# Fitting a nanobody to a mixed polar and hydrophobic surface

A surface that intersperses hydrophobic side chains with amides and charges poses a chemical problem: a binder must cover the former without depriving the latter of water or bonding partners. The site considered here, on a beta-1,3-N-acetylglucosaminyltransferase family protein from Asteraceae, presented such a mixture across strands and loops. All structures and binding effects described were computed predictions, not experimental findings.

Target sequence: METIMKHICLLIFICLVCRDVYSQDFNLSIRQEQTATPREWDVTLENTSPCVILNAYLDCKGFQSHREINPKVILKQGDVCIVNDGQRMNPSDSLHFIYAWETQFAFKLLNQSIACS

Starting nanobody: QVQLQESGGGLVQAGGSLRLSCAASGRTFSEFNLGWYRQAPGKERELVATIFTGGFIYYADSVRGRFTIARDNAKNTVYLQMNSLNPEDTAVYYCNAIGVDTDTDKVLDYWGQGTQVTVSS

Folding the sequences together gives this model.
């Protein structure tokens, strides 16, 4: 009885830990804060994962900016924004861009590829 | 420079199918994100489907499940298979190739001339 319970508890613990690690997406981090200029936001895109991120795309449906944005950081194609020209971001890499609009836009990650060594 | 040429448009009855093709000359498609857009009379051009260099595919909600985008880099061609067509799909369809030139950091944004798709009721 006790030995069976110990094996069951260990299996449950291993499954919970494996499920958490397996089910976690190492998603590109997207943070925004308003600059000193009204109606202007500084967006930080950061790879906080231990893996390489590439081919990252954001939902940009309805996104607009009065301010020009570096297309190597963010390039809008239709309803999708291409992050870093689809190129790799190593762990701890970050990119910044500033946009200007009447209201803050809520970026959402659509897709990314993850390469772990 | 890249030249894009659409083909495969025409008149089709509702419920029917069409396959659009877009061929490129000049630079290869392999480094471009490729898309199909459409513009109906009196409306703004809207995204239909995109296939990205990394293989991710995005569809507009109005066509998801009915349209399929595919690329053939060896033939420098992108396709749009359109099934279960309805009159709301009537538009001029445009092929688009967009990317960033790594030598100049400039946006490369190429469009075809468009092909008419008309869906009759």
């Amino acid at each position: 009885m006790e030995t069976i319970m110990k094996h069951i508890c260990l299996l449950i613990f291993i499954c919970l830990v494996c499920r958490d690690v397996y089910s976690q997406d190492f998603n590109l981090s997207i943070r925004q804060e308003q600059t000193a200029t009204p109606r202007e936001w500084d967006v930080t895109l950061e790879n906080t994962s231990p893996c390489v991120i590439l081919n990252a795309y954001l939902d940009c449906k309805g996104f607009q900016s009065h301010r020009e944005i570096n297309p190597k950081v963010i390039l809008k194609q239709g309803d999708v924004c291409i992050v870093n020209d689809g190129q790799r971001m190593n762990p701890s890499d970050s990119l910044h861009f500033i946009y200007a609009w009447e209201t803050q836009f809520a970026f959402k990650l659509l897709n990314q590829s993850i390469a772990c060594s | 420079q890249v030249q894009l040429q659409e083909s495969g448009g025409g008149l089709v009855q509702a419920g029917g199918s069409l396959r659009l093709s877009c061929a490129a000359s000049g630079r290869t498609f392999s480094e471009f994100n490729l898309g199909w857009y459409r513009q109906a009379p009196g409306k703004e051009r809207e995204l239909v489907a995109t296939i990205f260099t990394g293989g991710f595919i995005y569809y507009a909600d109005s066509v998801r499940g009915r349209f399929t985008i595919a690329r053939d880099n060896a033939k420098n061609t992108v396709y749009l298979q359109m099934n279960s067509l309805n009159p709301e799909d009537t538009a001029v369809y445009y092929c688009n190739a967009i990317g960033v030139d790594t030598d100049t950091d400039k946006v490369l944004d190429y469009w075809g001339q468009g092909t008419q798709v008309t869906v009759s009721s």

Numbering is sequential along each chain, without an antibody scheme. Each variant was made from and compared with the parent sequence, the best nanobody at that point.

## 1. Leu34→Asn

Leu34, in the binder's CDR1, only grazed target Gln77. Against the target, the Leu34→Asn variant was predicted to perform on par with the parent sequence, which was retained. Asn34 remained equally peripheral, probably explaining the tolerance, although binder Leu47 lost contact with target Asp79.

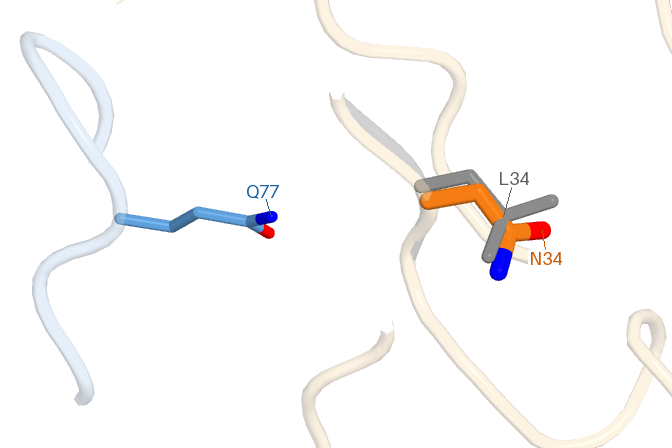
Leu34→Asn beside target Gln77, with the old side chain gray, the new one orange and target residues blue. Here and below, any dashes link polar atoms that lie close in one sampled model; the discussion ignores those that don't recur across predictions.

## 2. Phe52→Leu and Asn96→Ser

Phe52 in CDR2 lay against target Tyr57, Val80 and Ile82, while Asn96 in CDR3 hydrogen-bonded to target Gln77. Given both mutations, the model expected greatly diminished binding. No reliable pose emerged. Both side chains may have become too short, but their effects could not be separated.

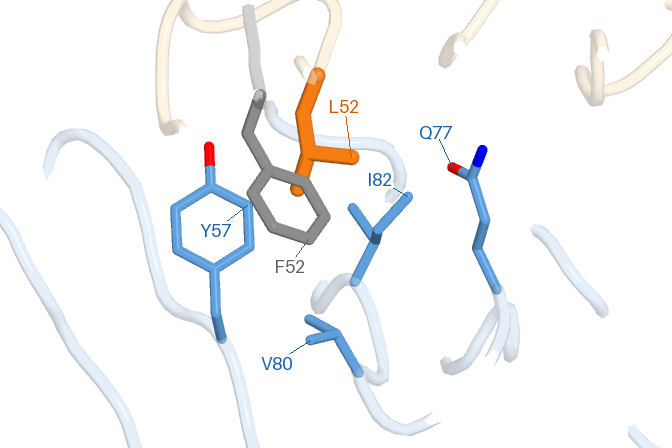
Phe52→Leu with target Tyr57, Gln77, Val80 and Ile82.

## 3. Asn96→Tyr and Asp105→Trp

In CDR3, Asn96 bonded to target Gln77, and Asp105 formed a salt bridge with target Lys72. According to the prediction, these mutations made the binder worse at holding the target. Tyr96 touched target Gln77 and Trp105 met target Lys72 and Asp85, but both polar links disappeared, as did the bond from binder Tyr37 to the target's Gly78 backbone. Aromatic packing apparently could not compensate.

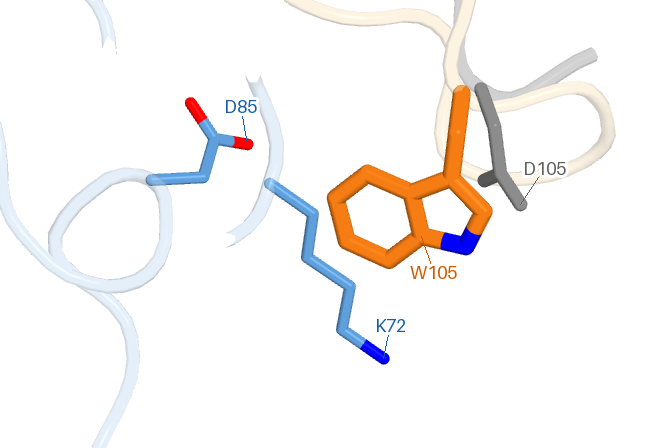
Asp105→Trp with target Lys72 and Asp85.

## 4. Ile98→Leu

Ile98 in CDR3 rested against target strand residues Leu75 and Gln77. Ile98→Leu gave a better predicted binder, which became the parent sequence. Leucine kept the same partners, so the contacts did not explain the gain; branching farther from the backbone may have eased the fit.

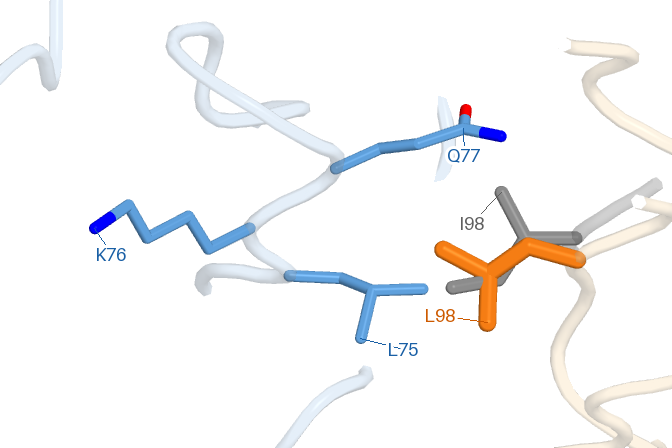
Ile98→Leu with target Leu75, Lys76 and Gln77.

## 5. Tyr58→Trp and Val100→Thr

Tyr58 in CDR2 covered target Asp79, Val80 and Leu110, and Val100 in CDR3 touched target Pro71. The computed outcome for engagement of the target was a loss. Thr100 gained a hydrogen bond to target Asp85, but Trp58 retained only Val80. Binder Asn33 and Tyr37 also lost their bonds to target Gln77 and Gly78, and these losses plausibly outweighed the gain.

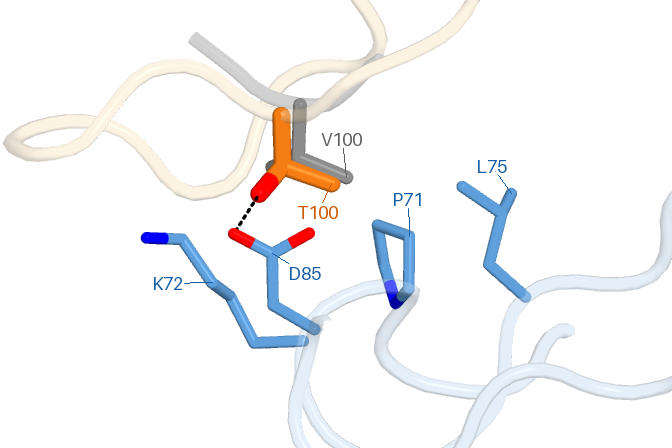
Val100→Thr with target Pro71, Lys72, Leu75 and Asp85.

## 6. Gly54→Asp and Asp105→Gly

Gly54 in CDR2 brushed target Asn55 and Tyr57, while Asp105 paired with target Lys72. This variant was expected to bind far less avidly than the parent sequence. It could not be placed confidently; removing the salt bridge, crowding position 54, or both might have been responsible.

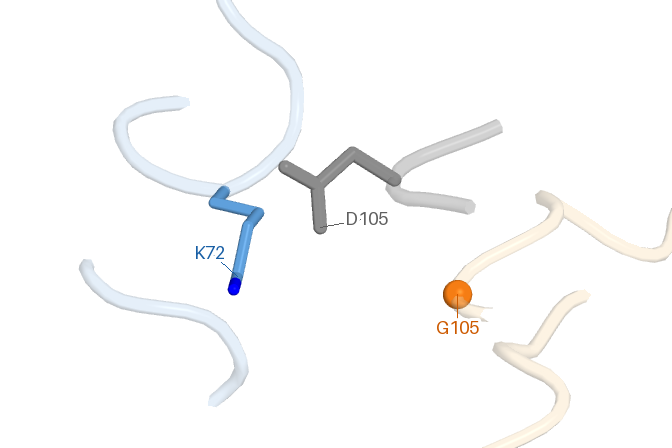
Asp105→Gly near target Lys72, superimposed on the parent's pose.

## 7. Leu98→Lys

Binder Leu98 contacted target Leu75 and Gln77. In the model, the Leu98→Lys variant performed far worse than the parent sequence. Lysine kept both contacts and bonded to the target's Lys76 backbone, but binder Asn33 lost its backbone hydrogen bond to Gln77. Partly burying a charge probably cost more than the new bond returned.

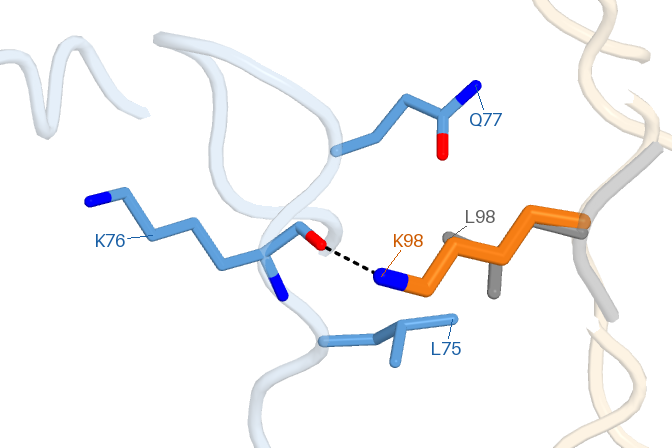
Leu98→Lys with target Leu75, Lys76 and Gln77.

## 8. Gly35→Thr and Leu98→His

Gly35 in CDR1 scarcely reached target Gln77, which Leu98 contacted along with target Leu75. With these mutations, expected binding was sharply diminished. Both new residues and binder Tyr37 hydrogen-bonded to Gln77, while the original backbone bonds involving binder Asn33 and Tyr37 vanished. The new network seemed a poor substitute.

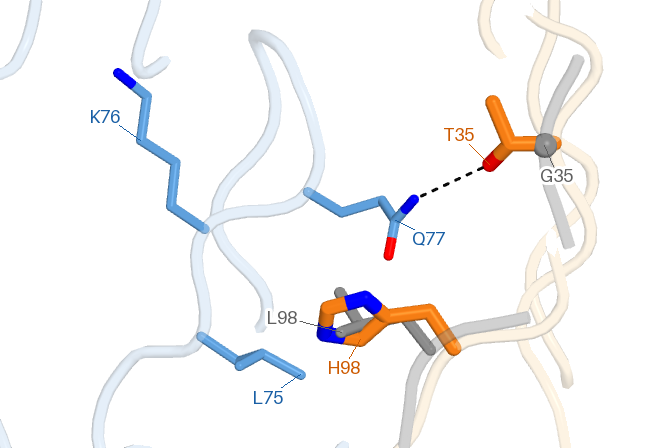
Leu98→His and Gly35→Thr with target Leu75, Lys76 and Gln77.

## 9. Gly54→His

Binder Gly54 made only marginal contact with target Asn55 and Tyr57. According to the prediction, Gly54→His left the binder much worse at holding the target. Histidine bonded to Asn55 and touched target Gly86, but binder Asn33 and Val100 lost target Ile82 and Pro71, respectively. The added bulk may have shifted the wider interface.

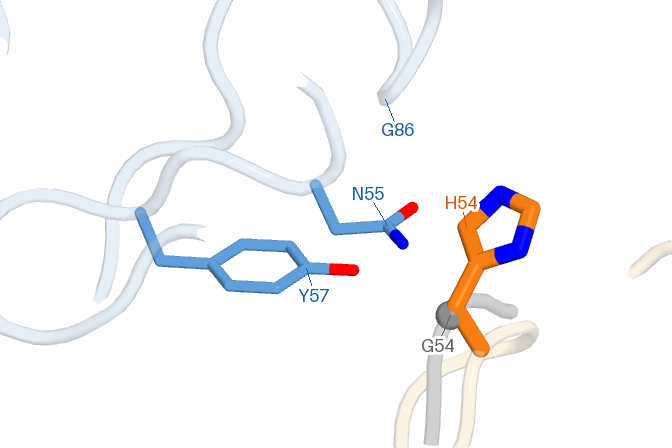
Gly54→His with target Asn55, Tyr57 and Gly86.

## 10. Leu34→Asn and Val100→Ile

Binder Leu34 skirted target Gln77, and Val100 touched target Pro71. Together the mutations yielded a better predicted binder, and both joined Leu98 in the parent sequence. Asn34 stayed peripheral, whereas Ile100 spanned target Pro71, Lys72, Leu75 and Asp85. Because Leu34→Asn alone had been neutral earlier, isoleucine's longer reach was the likelier cause, although it was not tested alone.

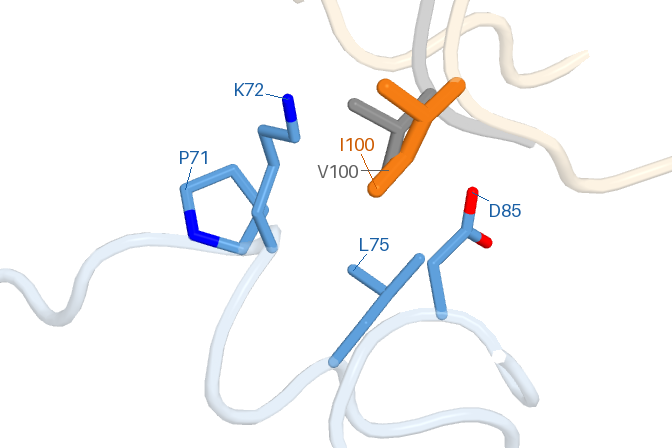
Val100→Ile with target Pro71, Lys72, Leu75 and Asp85.

## 11. Thr50→Tyr

Thr50 in CDR2 lightly touched target Gln77. The modelled outcome of Thr50→Tyr was a loss of engagement. Binder Tyr50 and Tyr37 both hydrogen-bonded to Gln77, while binder Asn33 parted from target Ile82. Accommodating the ring probably disturbed the neighbouring fit.

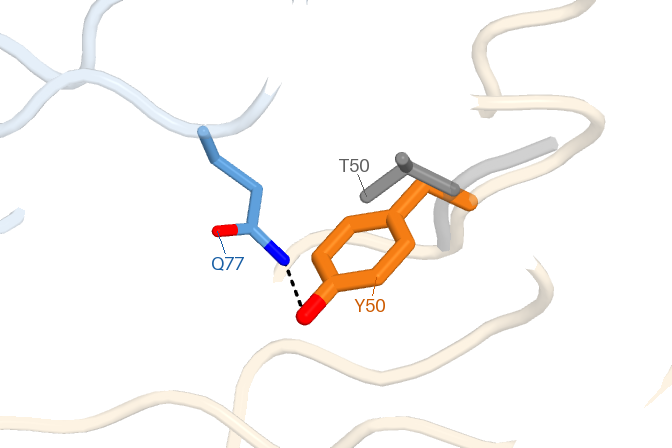
Thr50→Tyr with target Gln77.

## 12. Asn34→Leu and Ile100→Tyr

Binder Asn34 grazed target Gln77, while Ile100 covered target Pro71, Lys72, Leu75 and Asp85. The variant was predicted to bind less avidly than the parent sequence. Leu34 remained marginal, Tyr100 missed Leu75, and binder Asp105 lost its packing against Lys72. A flat ring apparently suited this patch less than a branched aliphatic chain.

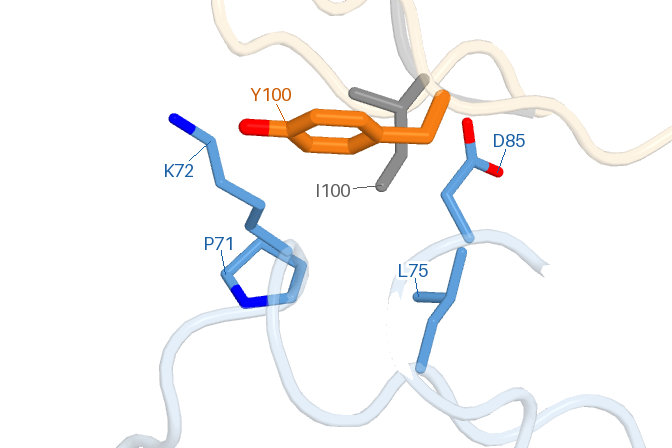
Ile100→Tyr with target Pro71, Lys72, Leu75 and Asp85.

## 13. Phe56→Leu and Leu98→Phe

Phe56 in CDR2 lay across target Tyr57, Leu110 and Asn111, and Leu98 met target Leu75 and Gln77. The variant's computed performance against the target fell far below the parent's. No dependable pose was found, so lost aromatic surface at 56 and crowding at 98 remained conjectures.

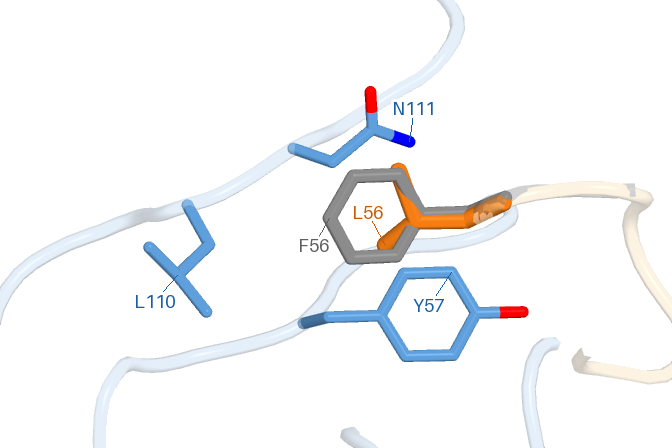
Phe56→Leu with target Tyr57, Leu110 and Asn111, superimposed on the parent's pose.

## 14. Gly35→Arg and Tyr58→Lys

Binder Gly35 bordered target Gln77, and Tyr58 contacted target Asp79, Val80 and Leu110. Given these mutations, the model expected much weaker binding. The pose was uncertain, but arginine may have lacked room, and lysine may have replaced the ring's packing poorly despite the nearby acid.

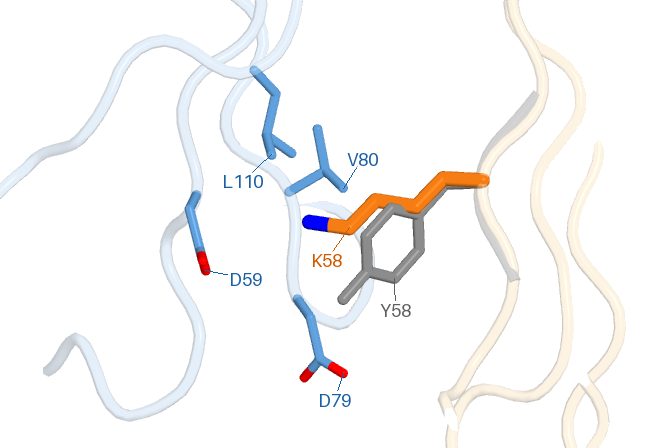
Tyr58→Lys with target Asp59, Asp79, Val80 and Leu110, superimposed on the parent's pose.

## 15. Thr50→Asp and Phe56→Val

Binder Thr50 brushed target Gln77, while Phe56 covered target Tyr57, Leu110 and Asn111. The pair of mutations was predicted to make the binder far worse at holding the target. No trustworthy placement resulted. A buried carboxylate or a shrunken hydrophobic contact could each have contributed.

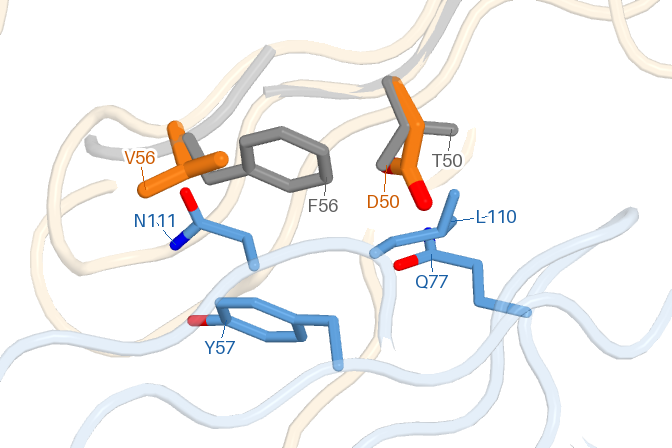
Phe56→Val and Thr50→Asp with target Tyr57, Gln77, Leu110 and Asn111, superimposed on the parent's pose.

## 16. Tyr58→Leu and Asp105→Arg

Binder Tyr58 rested on target Asp79, Val80 and Leu110, and Asp105 paired with target Lys72. The prediction was a much worse binder, with no well-defined pose. Arginine would plausibly repel Lys72, although the simultaneous loss of tyrosine prevented attribution.

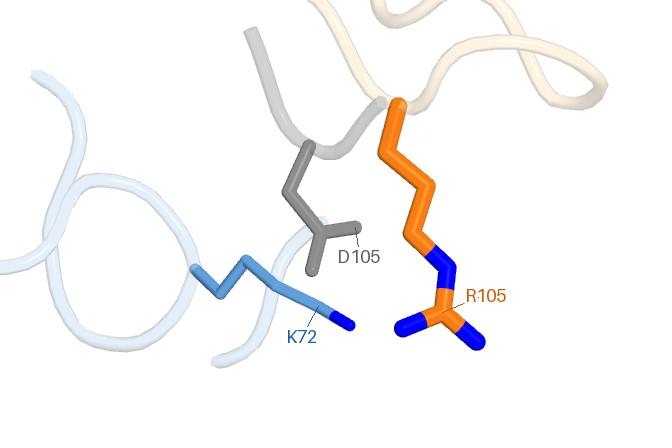
Asp105→Arg near target Lys72, superimposed on the parent's pose.

## 17. Gly35→Ile

Binder Gly35 made minimal contact with target Gln77. The computed outcome of Gly35→Ile was a large loss of engagement. Isoleucine pressed against Gln77, which lost its bond to binder Asn96, while binder Asn33 and Val107 separated from target Ile82 and Leu75. Consistent with the threonine and arginine variants, glycine probably left space that Gln77 needed.

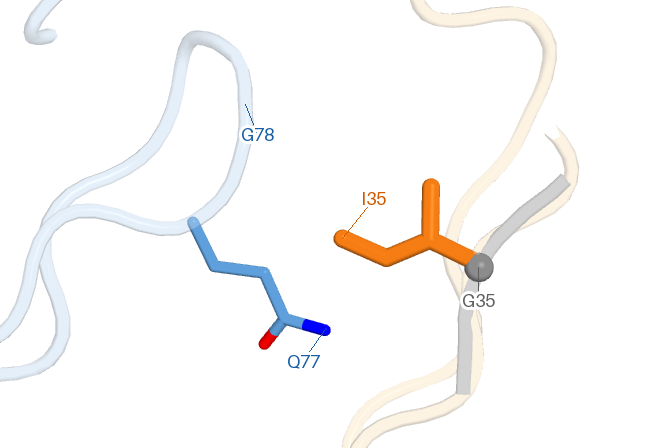
Gly35→Ile with target Gln77 and Gly78.

## 18. Phe56→Val and Leu98→Trp

Binder Phe56 contacted target Tyr57, Leu110 and Asn111, and Leu98 adjoined target Leu75 and Gln77. This variant was expected to bind far less avidly than the parent sequence. Its placement was unresolved; valine may have left a gap while tryptophan overfilled its space.

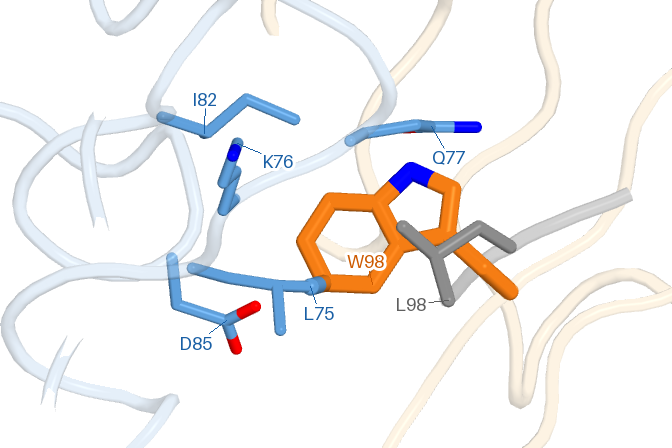
Leu98→Trp with target Leu75, Lys76, Gln77, Ile82 and Asp85.

## What the predictions favored

The best design was variant 10, carrying Leu34→Asn, Ile98→Leu and Val100→Ile. It was predicted to bind far better than the starting nanobody, through a confidently modelled interface.

Final sequence: QVQLQESGGGLVQAGGSLRLSCAASGRTFSEFNNGWYRQAPGKERELVATIFTGGFIYYADSVRGRFTIARDNAKNTVYLQMNSLNPEDTAVYYCNALGIDTDTDKVLDYWGQGTQVTVSS

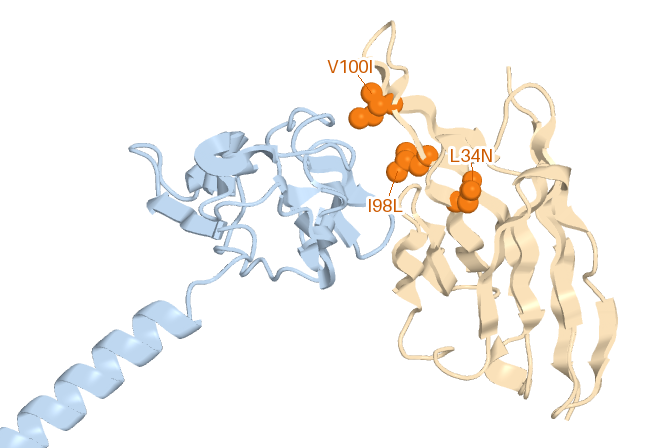
The final complex, with the target pale blue, the binder pale orange and side chains differing from the start as orange spheres.

The predictions favored medium-sized aliphatic side chains in CDR3: leucine at 98 against target Leu75 and Gln77, and isoleucine at 100 reaching from target Pro71 to Leu75. They also supported keeping binder Phe52, Phe56 and Tyr58 over the target's Tyr57, Val80, Ile82 and Leu110, and binder Asp105 opposite target Lys72, although these positions were changed only in double mutants. Binder position 34 tolerated leucine or asparagine.

The favored designs preserved hydrogen bonds from binder Asn33 and Asn96 to target Gln77, and from framework Tyr37 to the target's Gly78 backbone. Changes to avoid in the binder included replacing Gly35 or Gly54, putting a positive charge at 98, and introducing tyrosine at 50 or, probably, 100. New hydrogen bonds brought no predicted benefit when established contacts were lost in exchange.